A nanobody against an MmcQ/YjbR family DNA-binding protein

A tyrosine on one helix of the target, an MmcQ/YjbR family DNA-binding protein from Chitinophaga, offers its broad ring to an approaching nanobody. Around it lies a largely helical site with both hydrophobic and charged side chains.

Target sequence: MSHSYNSGWPADVYLCDMVTVNTFRRICLSLPEVEEVLHWGHPAFRTKRKIFTTLREQERRANFGFTPQEQAAFCQADSESFFPVEGGWGRQGWTTVDLQKVEEAMLSNAIQSAWYGAAPPKLQAAWREKNGL

Starting nanobody: EVQLVESGGGLVQPGRSLTLSCAASGFTISNTVVGWYRQAPGKQRELVAAILGSRKVYADSVKGRFTISRDNAKNSIYLQMNSLRPEDTALYYCAAGLFLTVDRIDYWGQGTQVTVSS

This is the structural model for those sequences.
Amino acid sequence: MSHSYNSGWPADVYLCDMVTVNTFRRICLSLPEVEEVLHWGHPAFRTKRKIFTTLREQERRANFGFTPQEQAAFCQADSESFFPVEGGWGRQGWTTVDLQKVEEAMLSNAIQSAWYGAAPPKLQAAWREKNGL
Amino acid sequence: EVQLVESGGGLVQPGRSLTLSCAASGFTISNTVVGWYRQAPGKQRELVAAILGSRKVYADSVKGRFTISRDNAKNSIYLQMNSLRPEDTALYYCAAGLFLTVDRIDYWGQGTQVTVSS
């Protein structure tokens, strides 16, 4: 568990957890027209239209406002990291990710997917053009 | 113009193998989510395999039997299908886009039929 380098750093568990949460926040805020707000005491990220993801820092989890088709895709692609929110919200597509298990590339795609669904058509088109599509 | 052209489908006996190919033109696949999807008669189109960054993902029903690959130099995507079963019978589509989900795929091929008949 100990590192081979300077022990002055925080414990591996705390540093890894904070980097993962910071990575999540950074990816969300890199997207066009995204604002961080508080939603029932938890960080949430939104476009002008709606919240597309919420962050549960202590649990090291996040919830995505996915469509049912998105939920199926991500849960199929990475079932260790993604699973439906319990109850009616999960049946509508809301999906939890375990930030301690998910790879950054998969996380980035999930965040962008949820954002895209919350973005107005003009932003969606600009995003496709930016990515050569 | 963007095109995805599938090839390699056909009629094969159970237990045999096929390789599907997809040639992309009009865009560069290296920066996209690319994959293979399939649709059997009367069913919804479903993910078979995809590449997202360096990660390869597979439907549970094909894990261990199918392998997706990408050749960025040839701008092409492949699906090696081994140990084929009758339930793999479907129209197979090459797809590319920004996201994994079927309803957000930006480009689809016309499809290539795979029929596995005992």
């Amino acid at each position: 568990m100990s590192h081979s380098y300077n022990s002055g750093w925080p414990a591996d568990v705390y540093l890894c957890d904070m980097v993962t949460v910071n990575t999540f926040r950074r990816i969300c805020l890199s997207l066009p027209e995204v604002e961080e707000v508080l939603h029932w005491g938890h960080p949430a990220f939104r476009t002008k239209r709606k919240i597309f993801t919420t962050l549960r820092e202590q649990e090291r989890r996040a919830n995505f406002g996915f469509t049912p088709q998105e939920q199926a895709a991500f849960c199929q692609a990475d079932s260790e990291s993604f699973f439906p929110v319990e109850g009616g919200w999960g049946r509508q597509g809301w999906t939890t990710v375990d930030l301690q298990k998910v790879e950054e590339a998969m996380l980035s795609n999930a965040i962008q997917s949820a954002w895209y669904g919350a973005a107005p058509p003009k932003l969606q088109a600009a995003w496709r053009e930016k990515n050569g599509l | 113009e963007v095109q995805l052209v599938e090839s390699g489908g056909g009629l094969v006996q159970p237990g045999r193998s096929l390789t599907l190919s997809c040639a992309a033109s009009g865009f560069t696949i290296s920066n996209t989510v690319v994959g293979w999807y399939r649709q059997a008669p009367g069913k919804q189109r479903e993910l078979v395999a995809a590449i997202l960054g360096s990660r390869k993902v597979y439907a549970d029903s094909v894990k261990g039997r199918f392998t997706i690959s990408r050749d960025n130099a040839k701008n092409s995507i492949y699906l090696q299908m081994n140990s084929l079963r009758p339930e793999d019978t479907a129209l197979y589509y090459c797809a590319a886009g920004l996201f994994l989900t079927v309803d957000r795929i930006d480009y689809w091929g016309q499809g290539t039929q795979v029929t596995v008949s005992s």

Numbering runs sequentially along each chain and follows no antibody convention. Each trial makes a substitution in the template, the best design so far. All structures and effects come from computation, and none has been confirmed by experiment.

Trial 1 makes F99T in CDR3, where the phenylalanine lies against target Q112, S113 and Y116. The predicted loss is large. The variant cannot be placed reliably on the target, suggesting that threonine is too small to replace the ring.

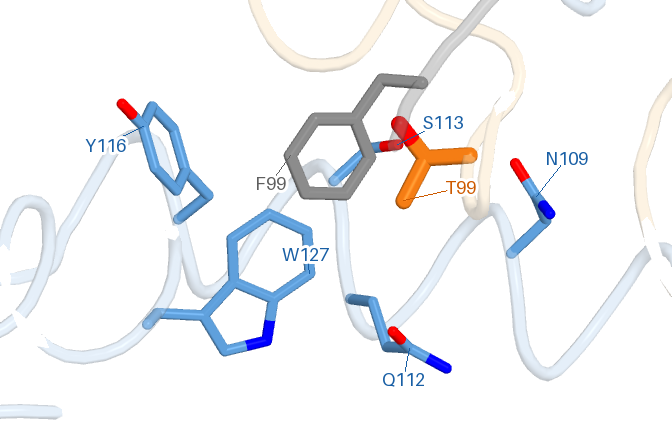
F99T near target Q112, S113 and Y116, with the old side chain gray, the new one orange and target residues blue. Here and below, any dashes link polar atoms that lie close in one sampled model; a bond that most other predictions lack is treated as absent in the text.

Trial 2, T101R, changes a CDR3 threonine resting on target E70. The variant underperforms in silico. Arginine hydrogen-bonds to target T67 and touches Q69 and E70, but forms no salt bridge that might repay its bulk.

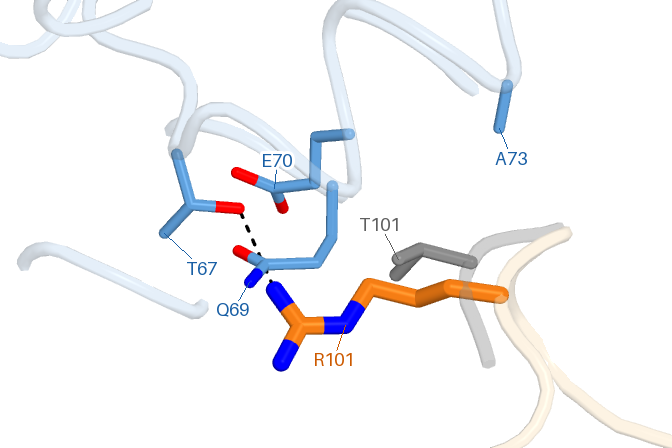
T101R with target T67, Q69 and E70.

In trial 3, D103H replaces a CDR3 aspartate that touches target Q69. A predicted loss follows. Histidine only grazes target T67 and Q69, so its ring may fit this polar patch less well.

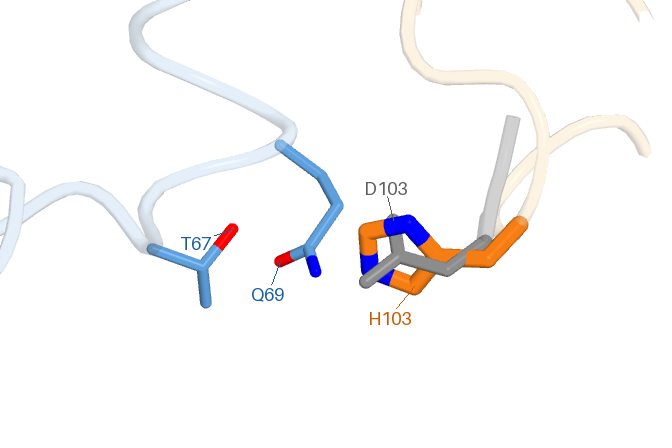
D103H with target T67 and Q69.

Trial 4, F99R, returns to the ring beside target Q112, S113 and Y116. It underperforms severely in silico. No dependable arrangement emerges, plausibly because a flexible, charged chain is a poor substitute for a hydrophobic face.

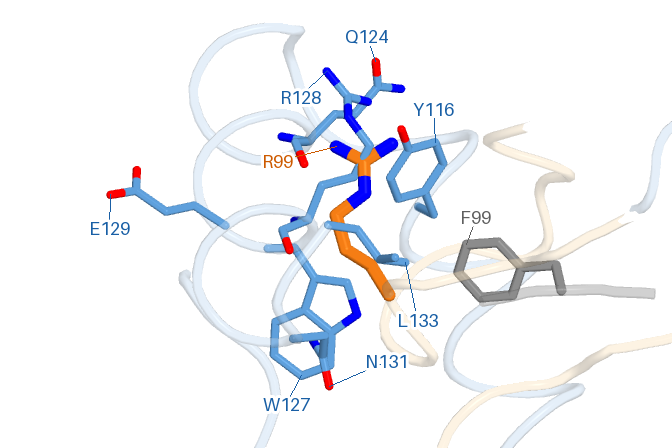
F99R laid onto the template's pose, near target Y116, W127 and R128.

Trial 5 makes R55Q in CDR2, where arginine forms a salt bridge with target D78. The result is a predicted gain, and the variant becomes the template. Glutamine meets target E103 and hydrogen-bonds to the backbone of M106. A shorter, neutral residue may settle more easily here, even at the cost of an ion pair.

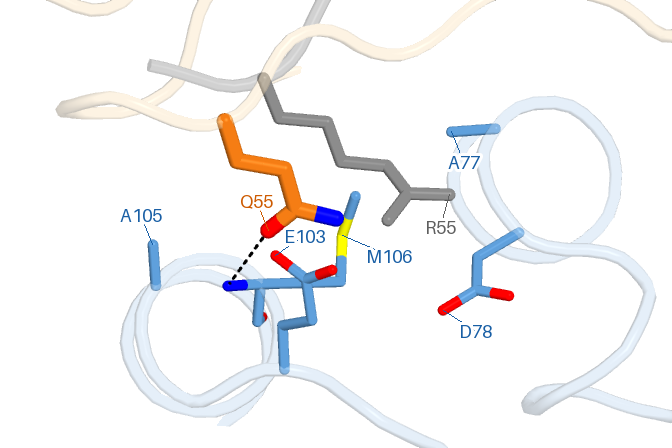
R55Q with target D78, E103 and M106.

Trial 6, F99L, puts an aliphatic group where the ring meets target Q112, S113 and Y116. It gives a predicted loss. Leucine keeps those neighbors and adds target W127, but binder R104 loses its hydrogen bonds to target S113. Hydrophobic bulk seems to replace the ring only in part.

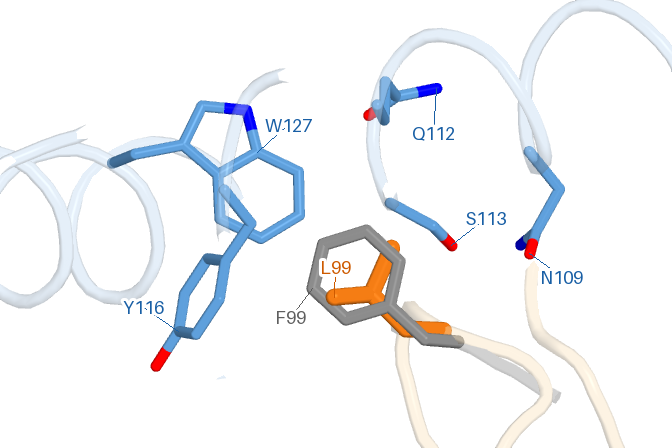
F99L with target Q112, S113, Y116 and W127.

In trial 7, D106L replaces a CDR3 aspartate that pairs with target R128 and touches L133. The variant underperforms in silico. Leucine reaches both residues but cannot form the salt bridge, a likely cost. Binder D103 gains a hydrogen bond to target T67, while binder R104 loses those to target S113.

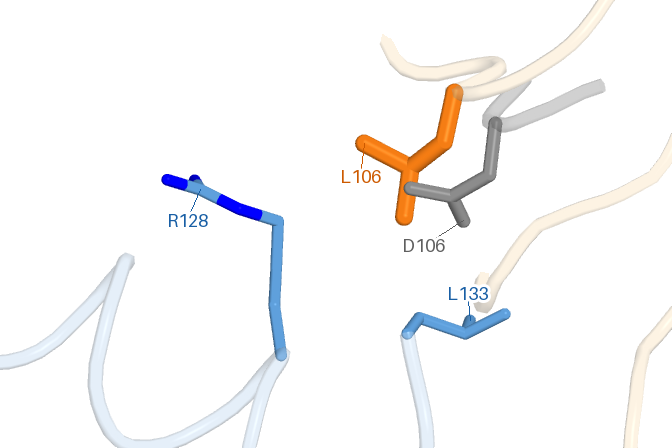
D106L with target R128 and L133.

Trial 8 makes D103I at the aspartate beside target Q69. The outcome is a predicted loss. Isoleucine preserves that contact, but binder R104 gives up a hydrogen bond to target S113. A nonpolar group probably suits these polar surroundings poorly.

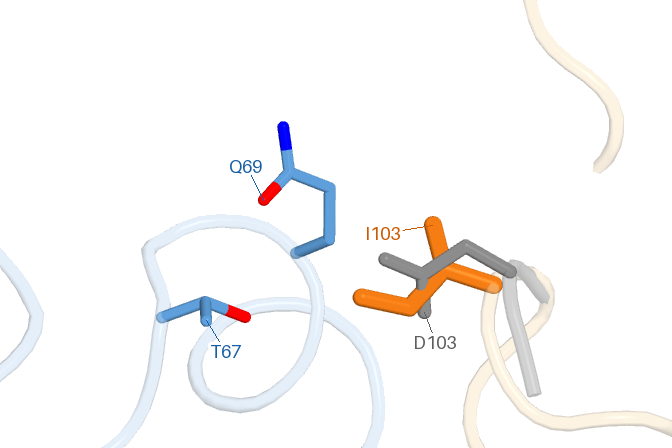
D103I with target T67 and Q69.

Trial 9, F99Q, substitutes an amide for the ring against target Q112, S113 and Y116. It underperforms by a wide margin in silico. Glutamine keeps only S113, to which it hydrogen-bonds. Binder R104 loses a bond to that serine, and binder L98 leaves target R128. A polar link apparently cannot replace broad hydrophobic contact.

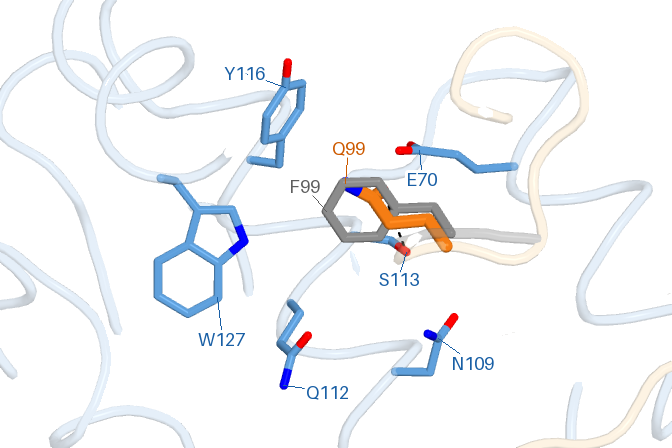
F99Q with target Q112, S113 and Y116.

In trial 10, L52W enlarges a CDR2 leucine lying on target M106 and N109. This brings a predicted loss. Tryptophan retains only M106, perhaps because the indole is too large to sit as leucine does.

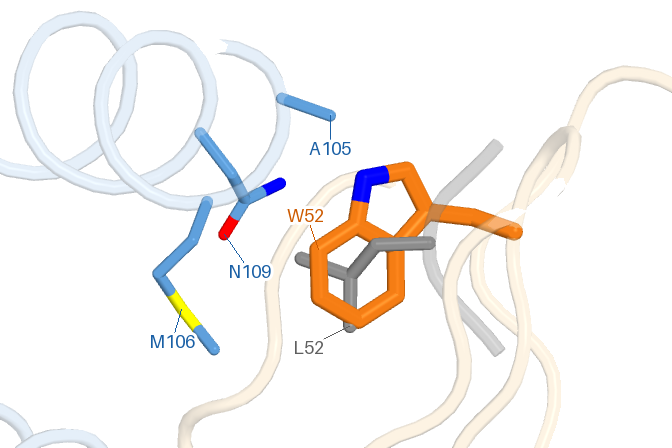
L52W with target A105, M106 and N109.

Trial 11, G97F, adds a side chain to a CDR3 glycine that just brushes target L133. A large predicted loss results, with no trustworthy placement of the nanobody. The ring may crowd the base of the loop, or the loop may need glycine's backbone freedom.

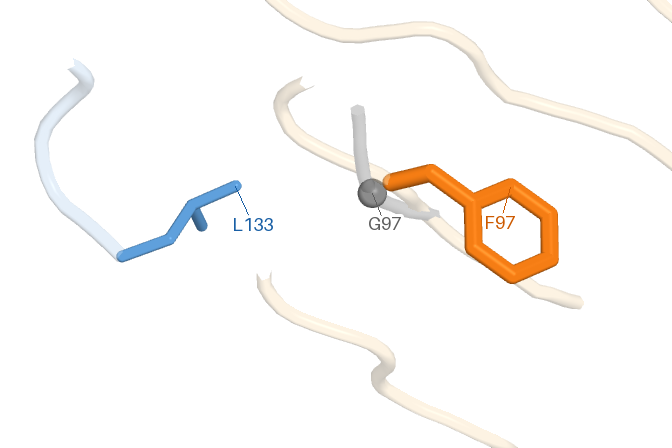
G97F laid onto the template's pose, near target L133.

Trial 12 makes V33S in CDR1, at a valine in faint contact with target N109. It underperforms in silico. Serine's contact is equally faint, but binder L98 loses its backbone hydrogen bond to N109 and now touches target Y116. Valine may act indirectly by supporting CDR3.

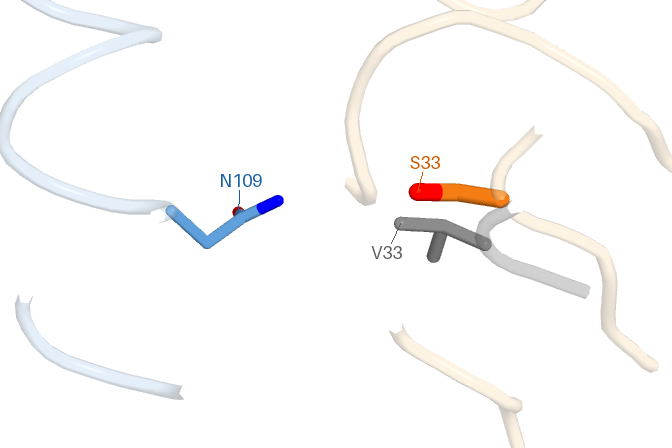
V33S with target N109.

Trial 13, L98I, alters the CDR3 leucine that lies against target R128, N131 and L133 and bonds through its backbone to N109. The change is a predicted loss. Isoleucine keeps all these contacts, so they do not explain the result.

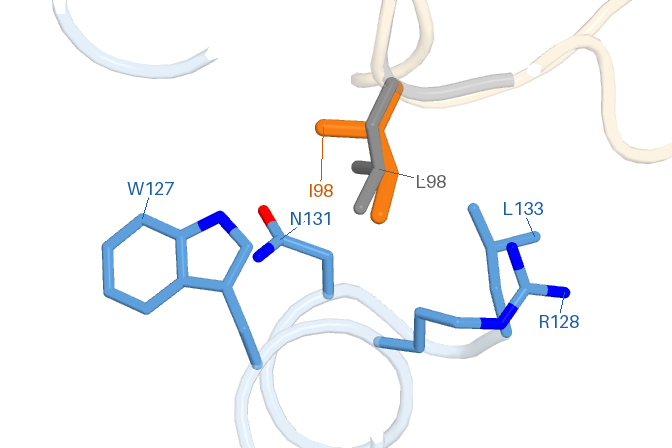
L98I with target R128, N131 and L133.

In trial 14, D103L replaces the aspartate next to target Q69. The variant underperforms in silico. Leucine still touches Q69, and although contacts form elsewhere, binder D106 loses its salt bridge to target R128. Aspartate's small polar group again seems preferable.

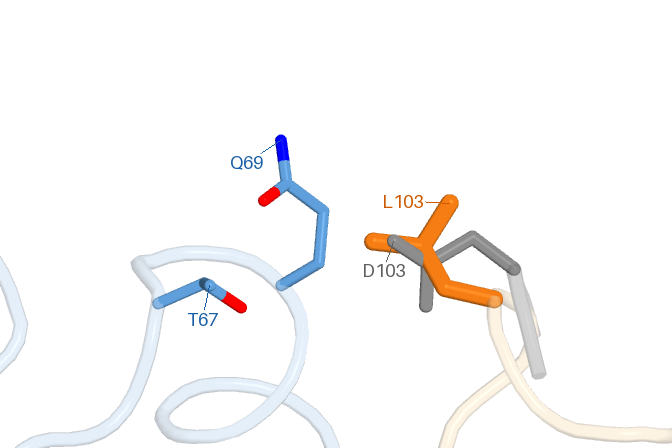
D103L with target T67 and Q69.

Trial 15, G53K, changes a CDR2 glycine with no lasting target contact. It outperforms the template in silico and is carried forward alongside R55Q. Lysine merely skims target A105, too little to account for the gain.

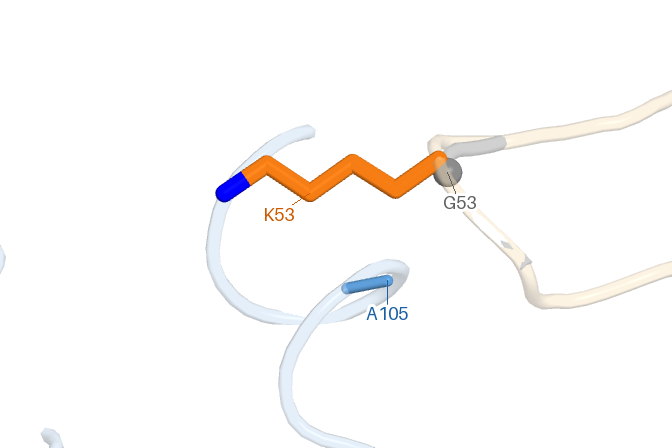
G53K with target A105.

Trial 16, T101S, removes a methyl group from the threonine, which now touches target Q69 and E70. A predicted gain makes this variant the template. Serine stays on E70, binder L100 reaches target A73, and binder D103 hydrogen-bonds to target T67, although binder R104 loses its bonds to target S113. Taken with T101R, this suggests that a small residue lets the loop seat more closely.

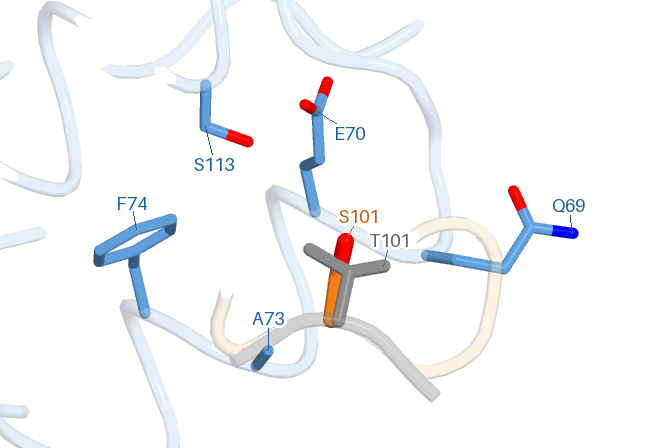
T101S with target Q69, E70 and A73.

Trial 17 repeats D103I, now with the aspartate bonded to target T67 as well as touching Q69. This time the predicted loss is large. Isoleucine touches both, and binder L100 gains a backbone hydrogen bond to target N109, but the bond to T67 is gone. That may be why the substitution costs more than in trial 8.

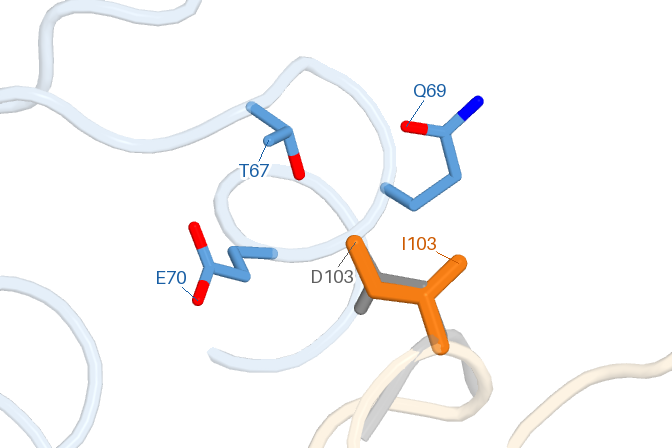
D103I with target T67, Q69 and E70.

Trial 18, Q55V, replaces the glutamine that meets target E103 and bonds to the backbone of M106. The two designs are about level in silico, and the template keeps glutamine. Valine touches target E103 and A105 without that bond, so the gain from R55Q may owe more to removing arginine than to adding an amide.

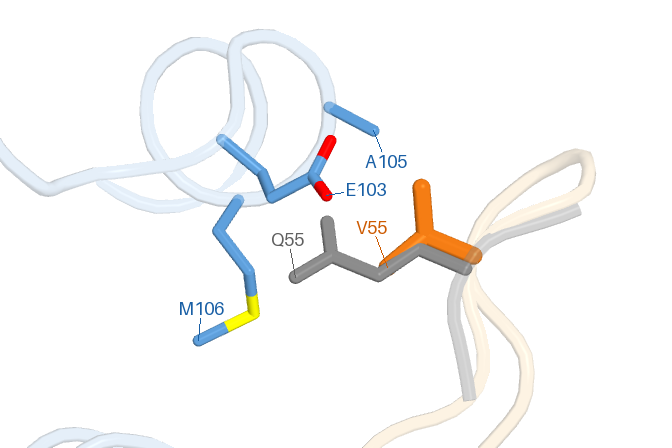
Q55V with target E103, A105 and M106.

The best design of the series is G53K/R55Q/T101S, which far outperforms the starting nanobody in silico.

Its sequence: EVQLVESGGGLVQPGRSLTLSCAASGFTISNTVVGWYRQAPGKQRELVAAILKSQKVYADSVKGRFTISRDNAKNSIYLQMNSLRPEDTALYYCAAGLFLSVDRIDYWGQGTQVTVSS

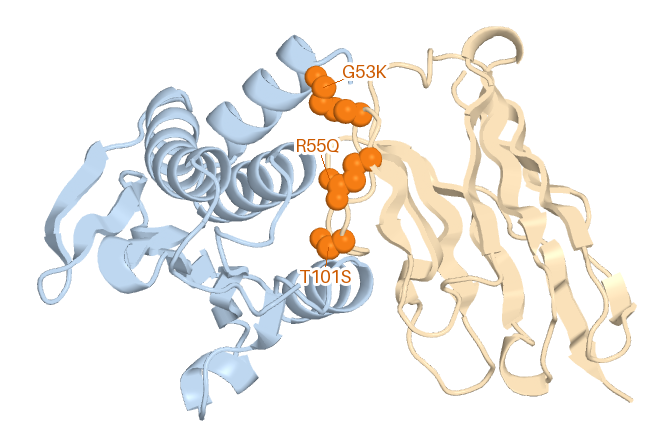
The final complex, with the target pale blue, the nanobody pale orange and the side chains that differ from the start as orange spheres.

The predictions favor an interface carried mainly by CDR3. Its hydrophobic center is an aromatic F99 against target Q112, S113 and Y116, flanked by binder L98 on target R128, N131 and L133 and binder L100 on target A73, F74 and M106. Around this, binder D103 bonds to target T67, binder D106 pairs with target R128, and a small serine at binder position 101 meets target E70. Binder R104 forms a salt bridge with E70, though neither it nor L100 is varied here.

In CDR2, the predictions favor leucine at 52, lysine over glycine at 53, and neutral glutamine or valine at 55. They count most heavily against polar or charged replacements for F99 and a bulky ring at 97. They also disfavor hydrophobic residues in place of either aspartate, tryptophan at 52, arginine at 55 or 101, and even the modest changes V33S and L98I.